# A minibinder against an AraC family ligand-binding domain

The starting design is a 68-residue minibinder that sets three strands and a loop against its target, an AraC family ligand binding domain-containing protein from Pseudomonas aeruginosa. Nothing here was measured: structures and effects on binding are all computed.

Target sequence: MAGLQHARIGASLEVASASLAGHRFEKHSHDEFVISANLCGLEDVWLDGRTFQADSGDLTLYNPGQIQGGGVRDGQPWRFASLYLPAAELASSLDLSSVEFDRPLLRSPALGRELAASIEALLASDRFARERGEERLLEFLGRLLAASGTRLPQRADPVSYTHLRAHETELHLVCR

Starting design: GRYKFDRIFVKANDEEDLKVRLIEKARMKGIPLELLAPDNLKIFEFPNLSPDPGAPDFVYFFIYKVPV

Predicted starting complex, target first:
């Protein structure tokens, strides 16, 4: 069934889960980080004048203020889970002064499923499921930081190791 | 001028319910109502997939321009 779920968690965190067909969003921006897992469908993305595709198993990582648009071709199924996270809350959740993603696309089906599972729990009517979802989301955010080239030197993934060295130099800047 | 594009999610059962809830949401978030005029916003309507018995029938996603 085509449709969407949405919830606000606490004061300012928002989550959405969508199952759509042939849908496209017009260009828009967010005051928050937008972190999404593509679970099904090949999304044509427009981001700040550039185009790329996000396939099933990709995460899209958009910084506050970036202008985004996109969708799937007519008749194509599209499933995704999205996190709308204020910049101060992301930094606080990770005990960092600031966060900025260098690349808007990360291939990680396992991490995408972790985000989707966290959001599913946060959308549940059961209070205990929602509490566990919050815990899972924090774990996801830590794993996302590691996968985007942060300070987890014991990663088995060679791509994560390479990005860790590069991102440590760029993402750890306190005075951006 | 320069604009940024913001968004709002609003859950509602129908168009009349939506009008009330959108105004209420705008007041709570400090959004000037003139920014939510029809010529300044784009609306997407989705069936609400929430299983909760009292959940509104639709989730609306609004995109609107904000002068910077």
């Amino acid at each position: 069934m085509a449709g969407l779920q949405h919830a606000r968690i606490g004061a300012s965190l928002e989550v959405a889960s969508a199952s759509l067909a042939g849908h496209r969003f017009e260009k828009h921006s967010h005051d928050e980080f937008v972190i999404s897992a593509n679970l099904c469908g090949l999304e044509d993305v427009w981001l700040d004048g550039r185009t790329f595709q996000a396939d099933s198993g990709d995460l899209t990582l958009y910084n506050p203020g970036q202008i985004q648009g996109g969708g799937v071709r007519d008749g194509q199924p599209w499933r995704f889970a999205s996190l709308y996270l204020p910049a101060a809350e992301l930094a606080s959740s990770l005990d960092l002064s600031s966060v900025e993603f260098d690349r808007p696309l990360l291939r990680s089906p396992a991490l995408g499923r972790e985000l989707a599972a966290s959001i599913e729990a946060l959308l549940a009517s059961d209070r205990f499921a929602r509490e566990r979802g919050e815990e899972r989301l924090l774990e996801f955010l830590g794993r996302l930081l590691a996968a985007s080239g942060t300070r987890l030197p014991q990663r088995a993934d060679p791509v994560s190791y390479t990005h860790l060295r590069a991102h440590e130099t760029e993402l750890h800047l306190v005075c951006r | 001028g320069r604009y940024k594009f913001d968004r709002i999610f609003v859950k509602a059962n129908d168009e009349e319910d939506l009008k009330v809830r959108l105004i209420e949401k705008a007041r709570m978030k400090g959004i000037p109502l003139e920014l939510l005029a029809p010529d300044n916003l784009k609306i997407f309507e989705f069936p609400n997939l929430s299983p909760d018995p009292g959940a509104p029938d639709f989730v609306y996603f609004f995109i609107y321009k904000v002068p910077v």

The binder's first strand forms backbone hydrogen bonds with target Ser29, while its Lys4 and Arg7 pair with nearby acidic side chains. Binder Pro47 and Leu49 bond to the backbone of target Leu4. Binder Phe9, Phe46, Val59 and Phe61 cover a surface that includes target Leu4, Leu20, Phe25 and Tyr84.

Each mutant is made from, and compared with, the working design, the best binder up to that point. All mutations are in the binder.

## The second strand, its loop and the helix

Provided Phe46→Met and Ser50→Asn are both present, the binder's hold is predicted to loosen. Binder Phe46 originally lies against target Gly3, Leu4, Leu20, His23 and Phe25, whereas Ser50 only grazes target Gln5. The mutant cannot be placed reliably. Loss of the ring is the likelier cause, although the pair does not isolate it.

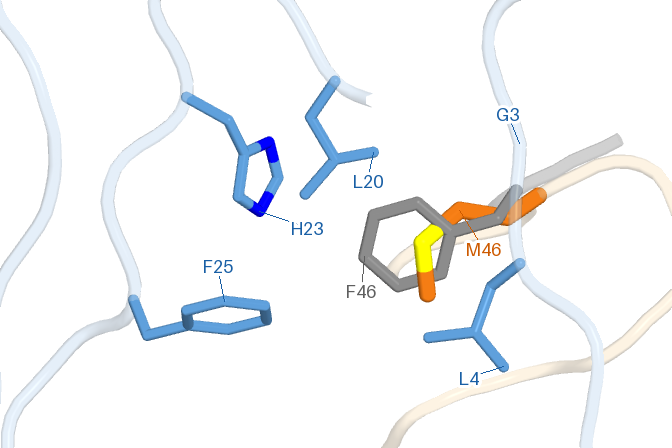
Phe46→Met beside target Gly3, Leu4, Leu20, His23 and Phe25, with the old side chain gray, the new one orange and target residues blue. These views use one predicted model apiece and draw its polar contacts as dashes; the description keeps to bonds found in a majority of the models.

When Phe46→Pro is introduced into the working design, predicted binding declines. Again the pose is uncertain. Proline has neither the ring's reach nor a backbone amide hydrogen, so it may both uncover the hydrophobic patch and disturb the strand.

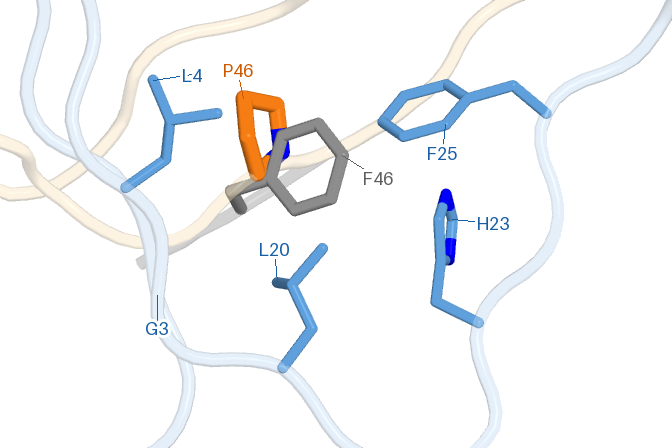
Phe46→Pro, laid onto the earlier design's pose, near target Leu4, Leu20, His23 and Phe25.

With Val20→Lys, the binder is expected to bind much as before. Neither side chain at this helix position keeps a contact with the target, which probably explains the indifference. The starting sequence remains the working design.

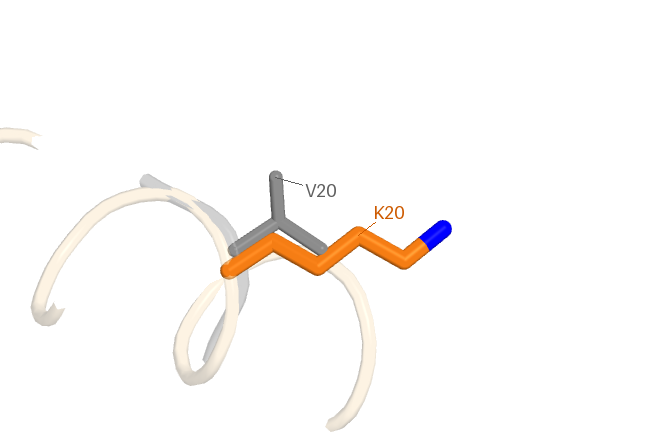
Val20→Lys, with no target residue close enough to be drawn.

Under Leu49→Trp, the modelled interface becomes weaker. The loop leucine fits along target Gly3, Leu4 and Gln5, and the mutant has no dependable pose. The much larger indole may be hard to accommodate where the two backbones run close together.

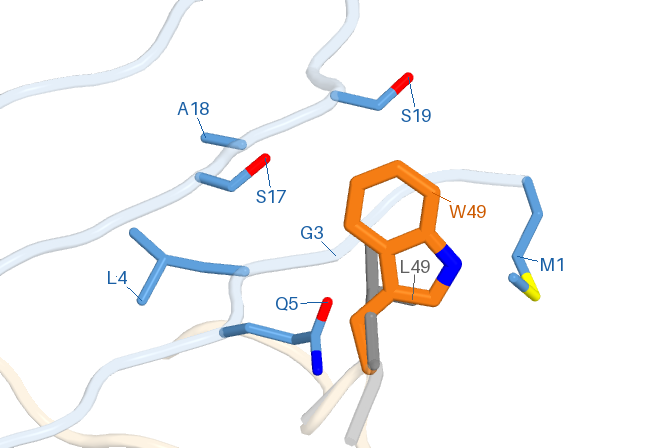
Leu49→Trp among target Met1, Gly3, Leu4, Gln5 and Ser19.

## The first and third strands and the target's acidic residues

For Asp6→Val, the computed verdict is beneficial. Binder Asp6 holds a negative charge close to target Asp31, while valine merely brushes that residue and target Ser29. The gain plausibly comes from relieved repulsion, perhaps helped by valine's preference for strands. Elsewhere, binder Lys11 gains a hydrogen bond to target His6, and binder Phe44 and Phe46 lose some packing. Val6 enters the working design.

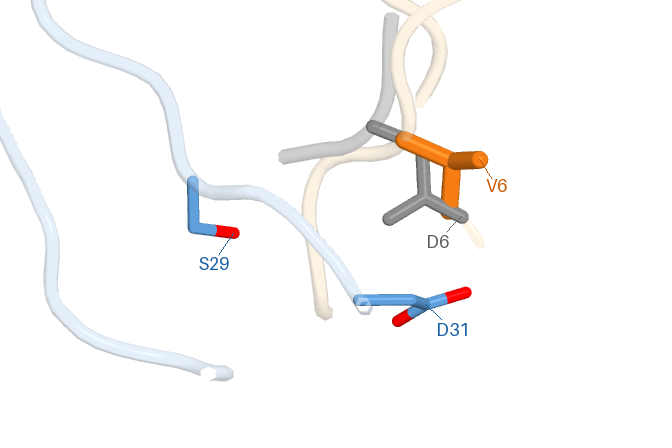
Asp6→Val beside target Ser29 and Asp31.

Phe61→Leu leaves predicted affinity about level with the working design. The third-strand phenylalanine rests on target Phe25 and His28; leucine scarcely reaches the former. The pose shifts, however, and among other adjustments binder Phe44 moves from target Glu26 to target Phe25, possibly compensating. Phe61 stays.

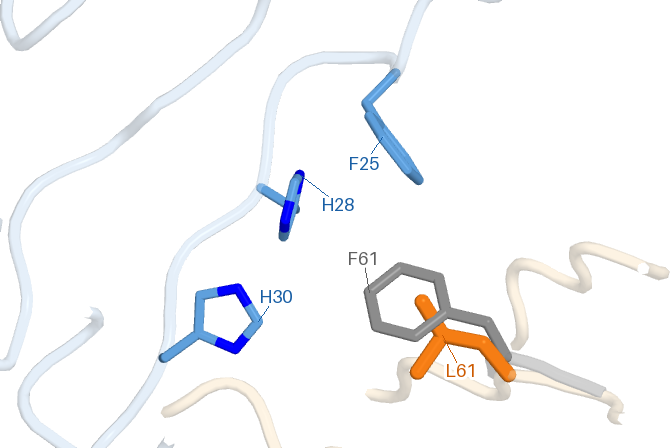
Phe61→Leu near target Phe25, His28 and His30.

Provided Phe9→Leu and Lys29→Asp are made together, the binder's grip is expected to slacken. Binder Phe9 sits against target Leu4, His6 and Tyr84, and binder Lys29 lies near the like charge of target Arg8. Aspartate should ease that repulsion, which casts suspicion on the lost ring, but without a trustworthy pose or separate mutants neither change can be blamed.

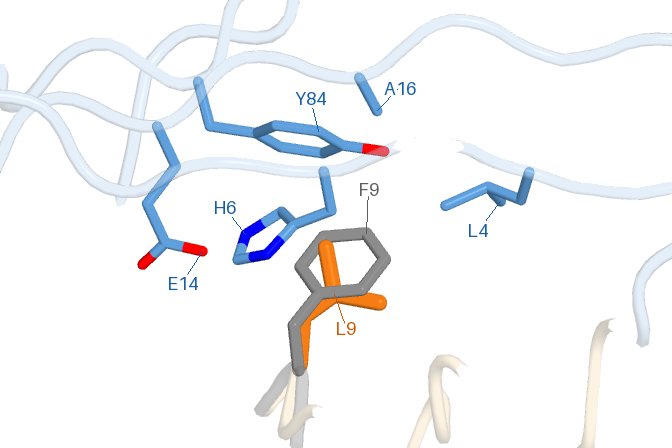
Phe9→Leu among target Leu4, His6, Glu14, Ala16 and Tyr84.

When Lys4→Ile is introduced, modelled binding declines. Lysine forms a salt bridge with target Asp31, whereas isoleucine makes only glancing contact with target Ser29 and Ile67. The hydrogen bond from binder Lys11 to target His6 also goes. New packing by binder Phe5 and Phe46 apparently fails to repay these losses.

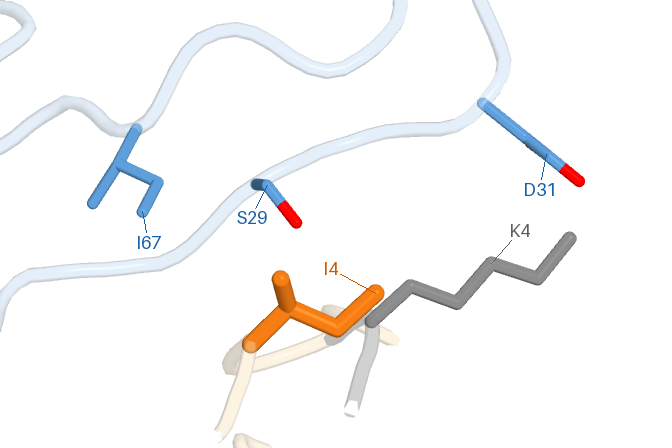
Lys4→Ile near target Ser29, Asp31 and Ile67.

With Arg7→Ala, the binder is predicted to bind far more avidly. Arginine makes salt bridges with target Glu14 and Glu32 and leans on target His30 and Tyr84. Alanine instead nestles against target His28, and its backbone forms hydrogen bonds with target Ser29 and His30.

On the binder's helix, Lys25 exchanges its proximity to target Arg8 for a salt bridge with target Glu14, and Met28 settles against target Arg8. Binder Phe5 loses its packing with target His28. A reasonable inference is that the long arginine, despite its favorable charge, obstructs a closer backbone fit. Ala7 joins Val6 in the working design.

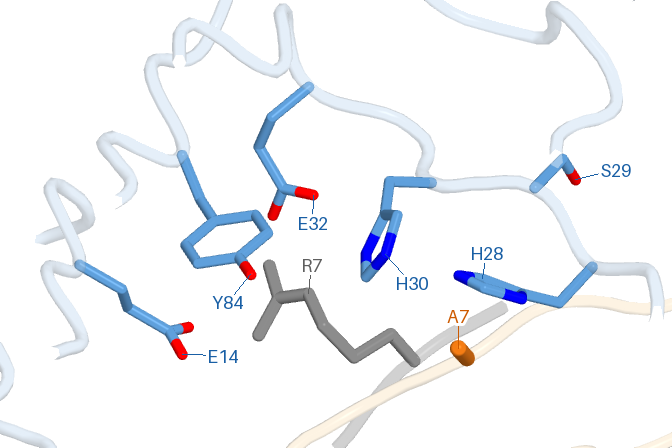
Arg7→Ala among target Glu14, His28, Ser29, His30, Glu32 and Tyr84.

Under Met28→Gly and Val59→Arg, the computed interface becomes far weaker, and no reliable pose emerges. Glycine removes the side chain that meets target Arg8 and may destabilize the helix. Arginine brings bulk and charge to where valine fits against target Leu4 and His6. Either could contribute.

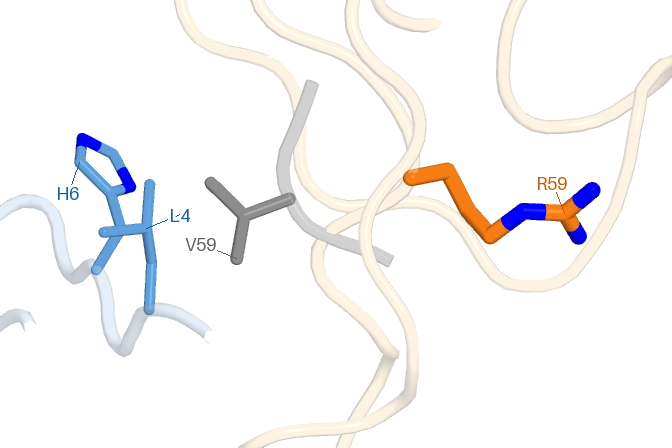
Val59→Arg, laid onto the earlier design's pose, beside target Leu4 and His6.

For Phe5→Tyr with Phe62→Val, the predicted verdict is favorable. Tyrosine keeps the same backbone hydrogen bonds to target Ser29, and binder position 62 has no lasting target contact before or after. The contacts do not explain the gain, and neither mutation can take sole credit. Both are carried forward.

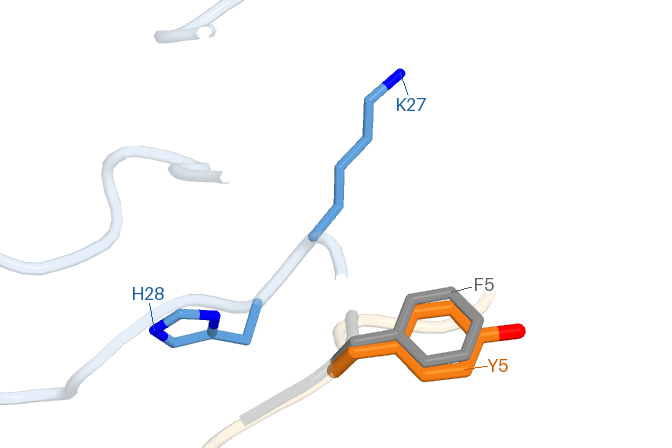
Phe5→Tyr beside target Lys27 and His28.

## Around the target's amino-terminal strand and His23 loop

Ser50→Thr retains about the same predicted affinity. Serine skims target Gln5, and threonine adds only a faint contact with target Leu4, apparently too little to matter. The working design keeps serine.

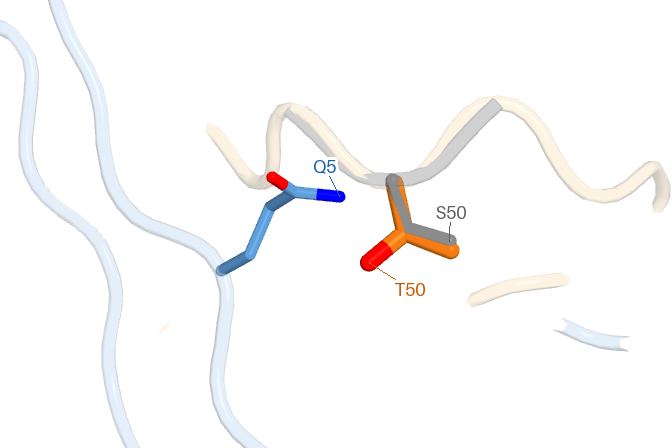
Ser50→Thr beside target Gln5.

Provided Met28→Asp is present, the binder's hold is expected to stay about the same. Packing against target Arg8 gives way to a salt bridge with it. The charge pair may only offset the lost packing and the cost of shedding water, and it is not adopted.

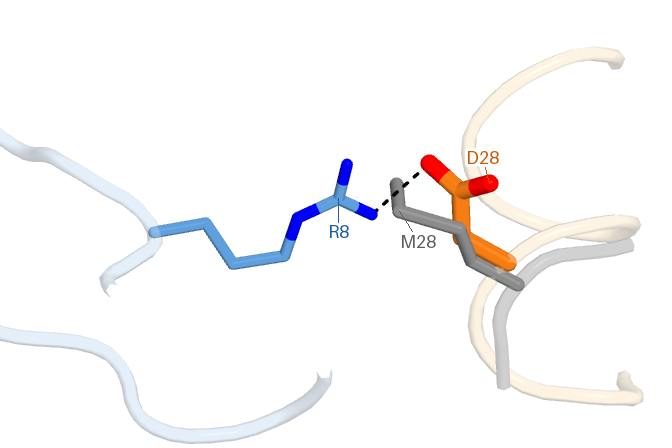
Met28→Asp beside target Arg8.

When Phe44→Glu and Ser50→Asp are introduced, computed binding holds steady. Binder Phe44 rests on target Glu26, whereas glutamate contacts and hydrogen-bonds to target His23. Binder Asp50 gains packing against target Gln5 as binder Leu49 loses it. These look like even trades, and neither is kept.

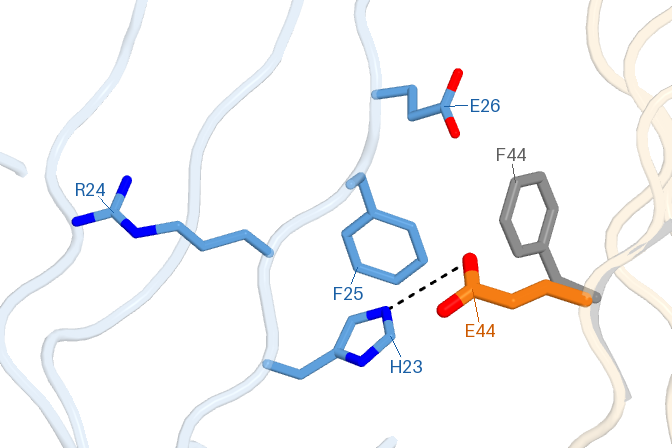
Phe44→Glu near target His23, Arg24, Phe25 and Glu26.

With Phe44→Glu and Leu49→Pro, the binder is predicted to bind much as before. Glutamate again hydrogen-bonds to target His23. Proline loses leucine's backbone bond to target Leu4 and its contact with target Ala2, but still lies along target Met1, Gly3, Leu4 and Gln5. Compact nonpolar packing may suffice here, at least in this pairing. The working design is unchanged.

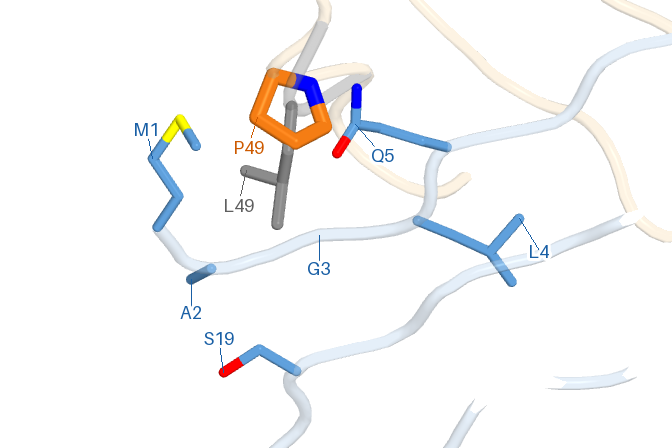
Leu49→Pro along target Met1 through Gln5, with target Ser19 nearby.

Under Met28→Glu, the modelled interface becomes neither stronger nor weaker. Glutamate preserves the packing against target Arg8 and adds a salt bridge, suggesting that a charge pair here is worth little on balance. Methionine stays.

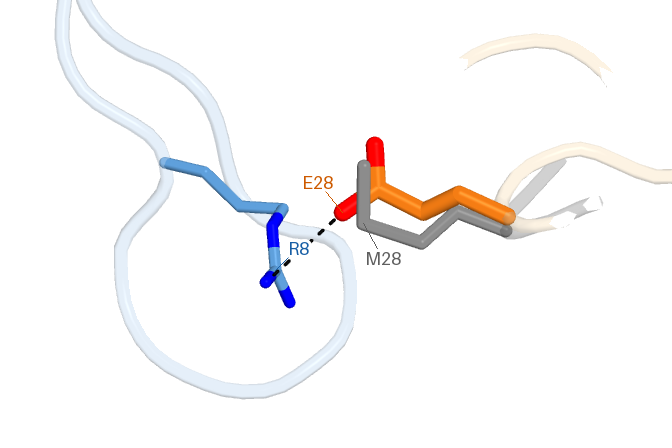
Met28→Glu beside target Arg8.

For Phe46→Trp with Leu49→Gln, the computed verdict is strongly detrimental. The mutant's placement is unresolved. Tryptophan may crowd the site that phenylalanine occupies among target Leu4, Leu20, His23 and Phe25, while glutamine puts a polar amide where leucine lines the target's amino terminus. Their effects cannot be separated.

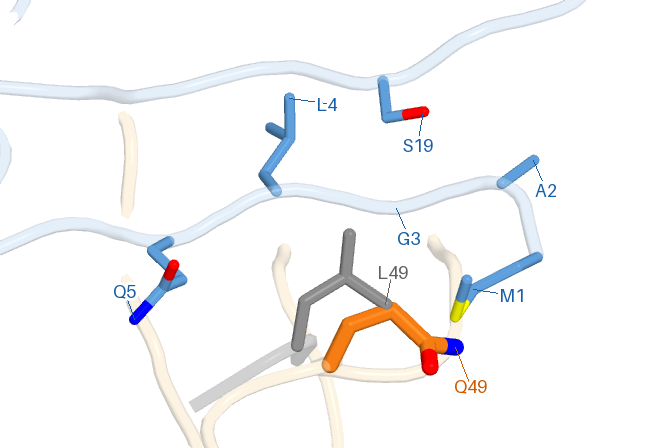
Leu49→Gln, laid onto the earlier design's pose, near target Met1 through Gln5 and Ser19.

## The whole interface

The best design carries Phe5→Tyr, Asp6→Val, Arg7→Ala and Phe62→Val. It is predicted to bind far better than the start, and its interface is modelled with confidence.

Final design: GRYKYVAIFVKANDEEDLKVRLIEKARMKGIPLELLAPDNLKIFEFPNLSPDPGAPDFVYFVIYKVPV

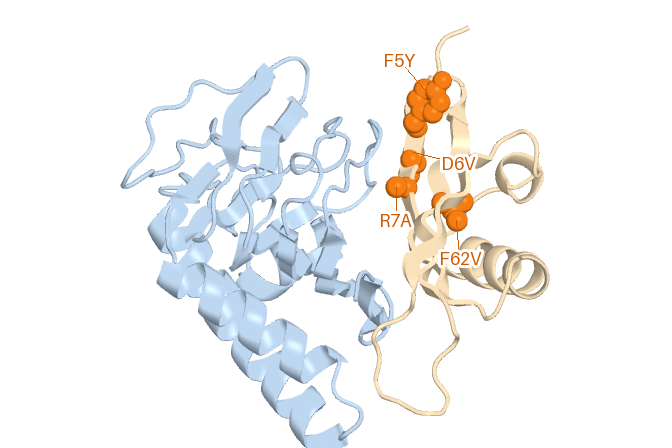
The final complex, with the target pale blue, the binder pale orange and side chains that differ from the start as orange spheres.

The predictions favor a first strand whose backbone pairs with the target loop at Ser29 and His30. In the binder, that means small alanine rather than arginine at 7, uncharged valine rather than aspartate at 6, and lysine at 4 to meet target Asp31. Binder Tyr5 and Val62 are favored as a pair. In this arrangement, the helix's Lys25 and Lys29 supply the partners for target Glu14 and Glu32.

They also favor preserving the nonpolar cover around target Leu4: binder Phe46, a modest side chain such as leucine at 49 and, on evidence from double mutants only, Phe9 and Val59. Proline at 46 and tryptophan at 49 are disfavored, and added bulk or charge in this cluster looks risky. Binder positions 20, 28, 44, 50 and 61 accept some substitution, but extra polar contacts there bring no clear predicted gain.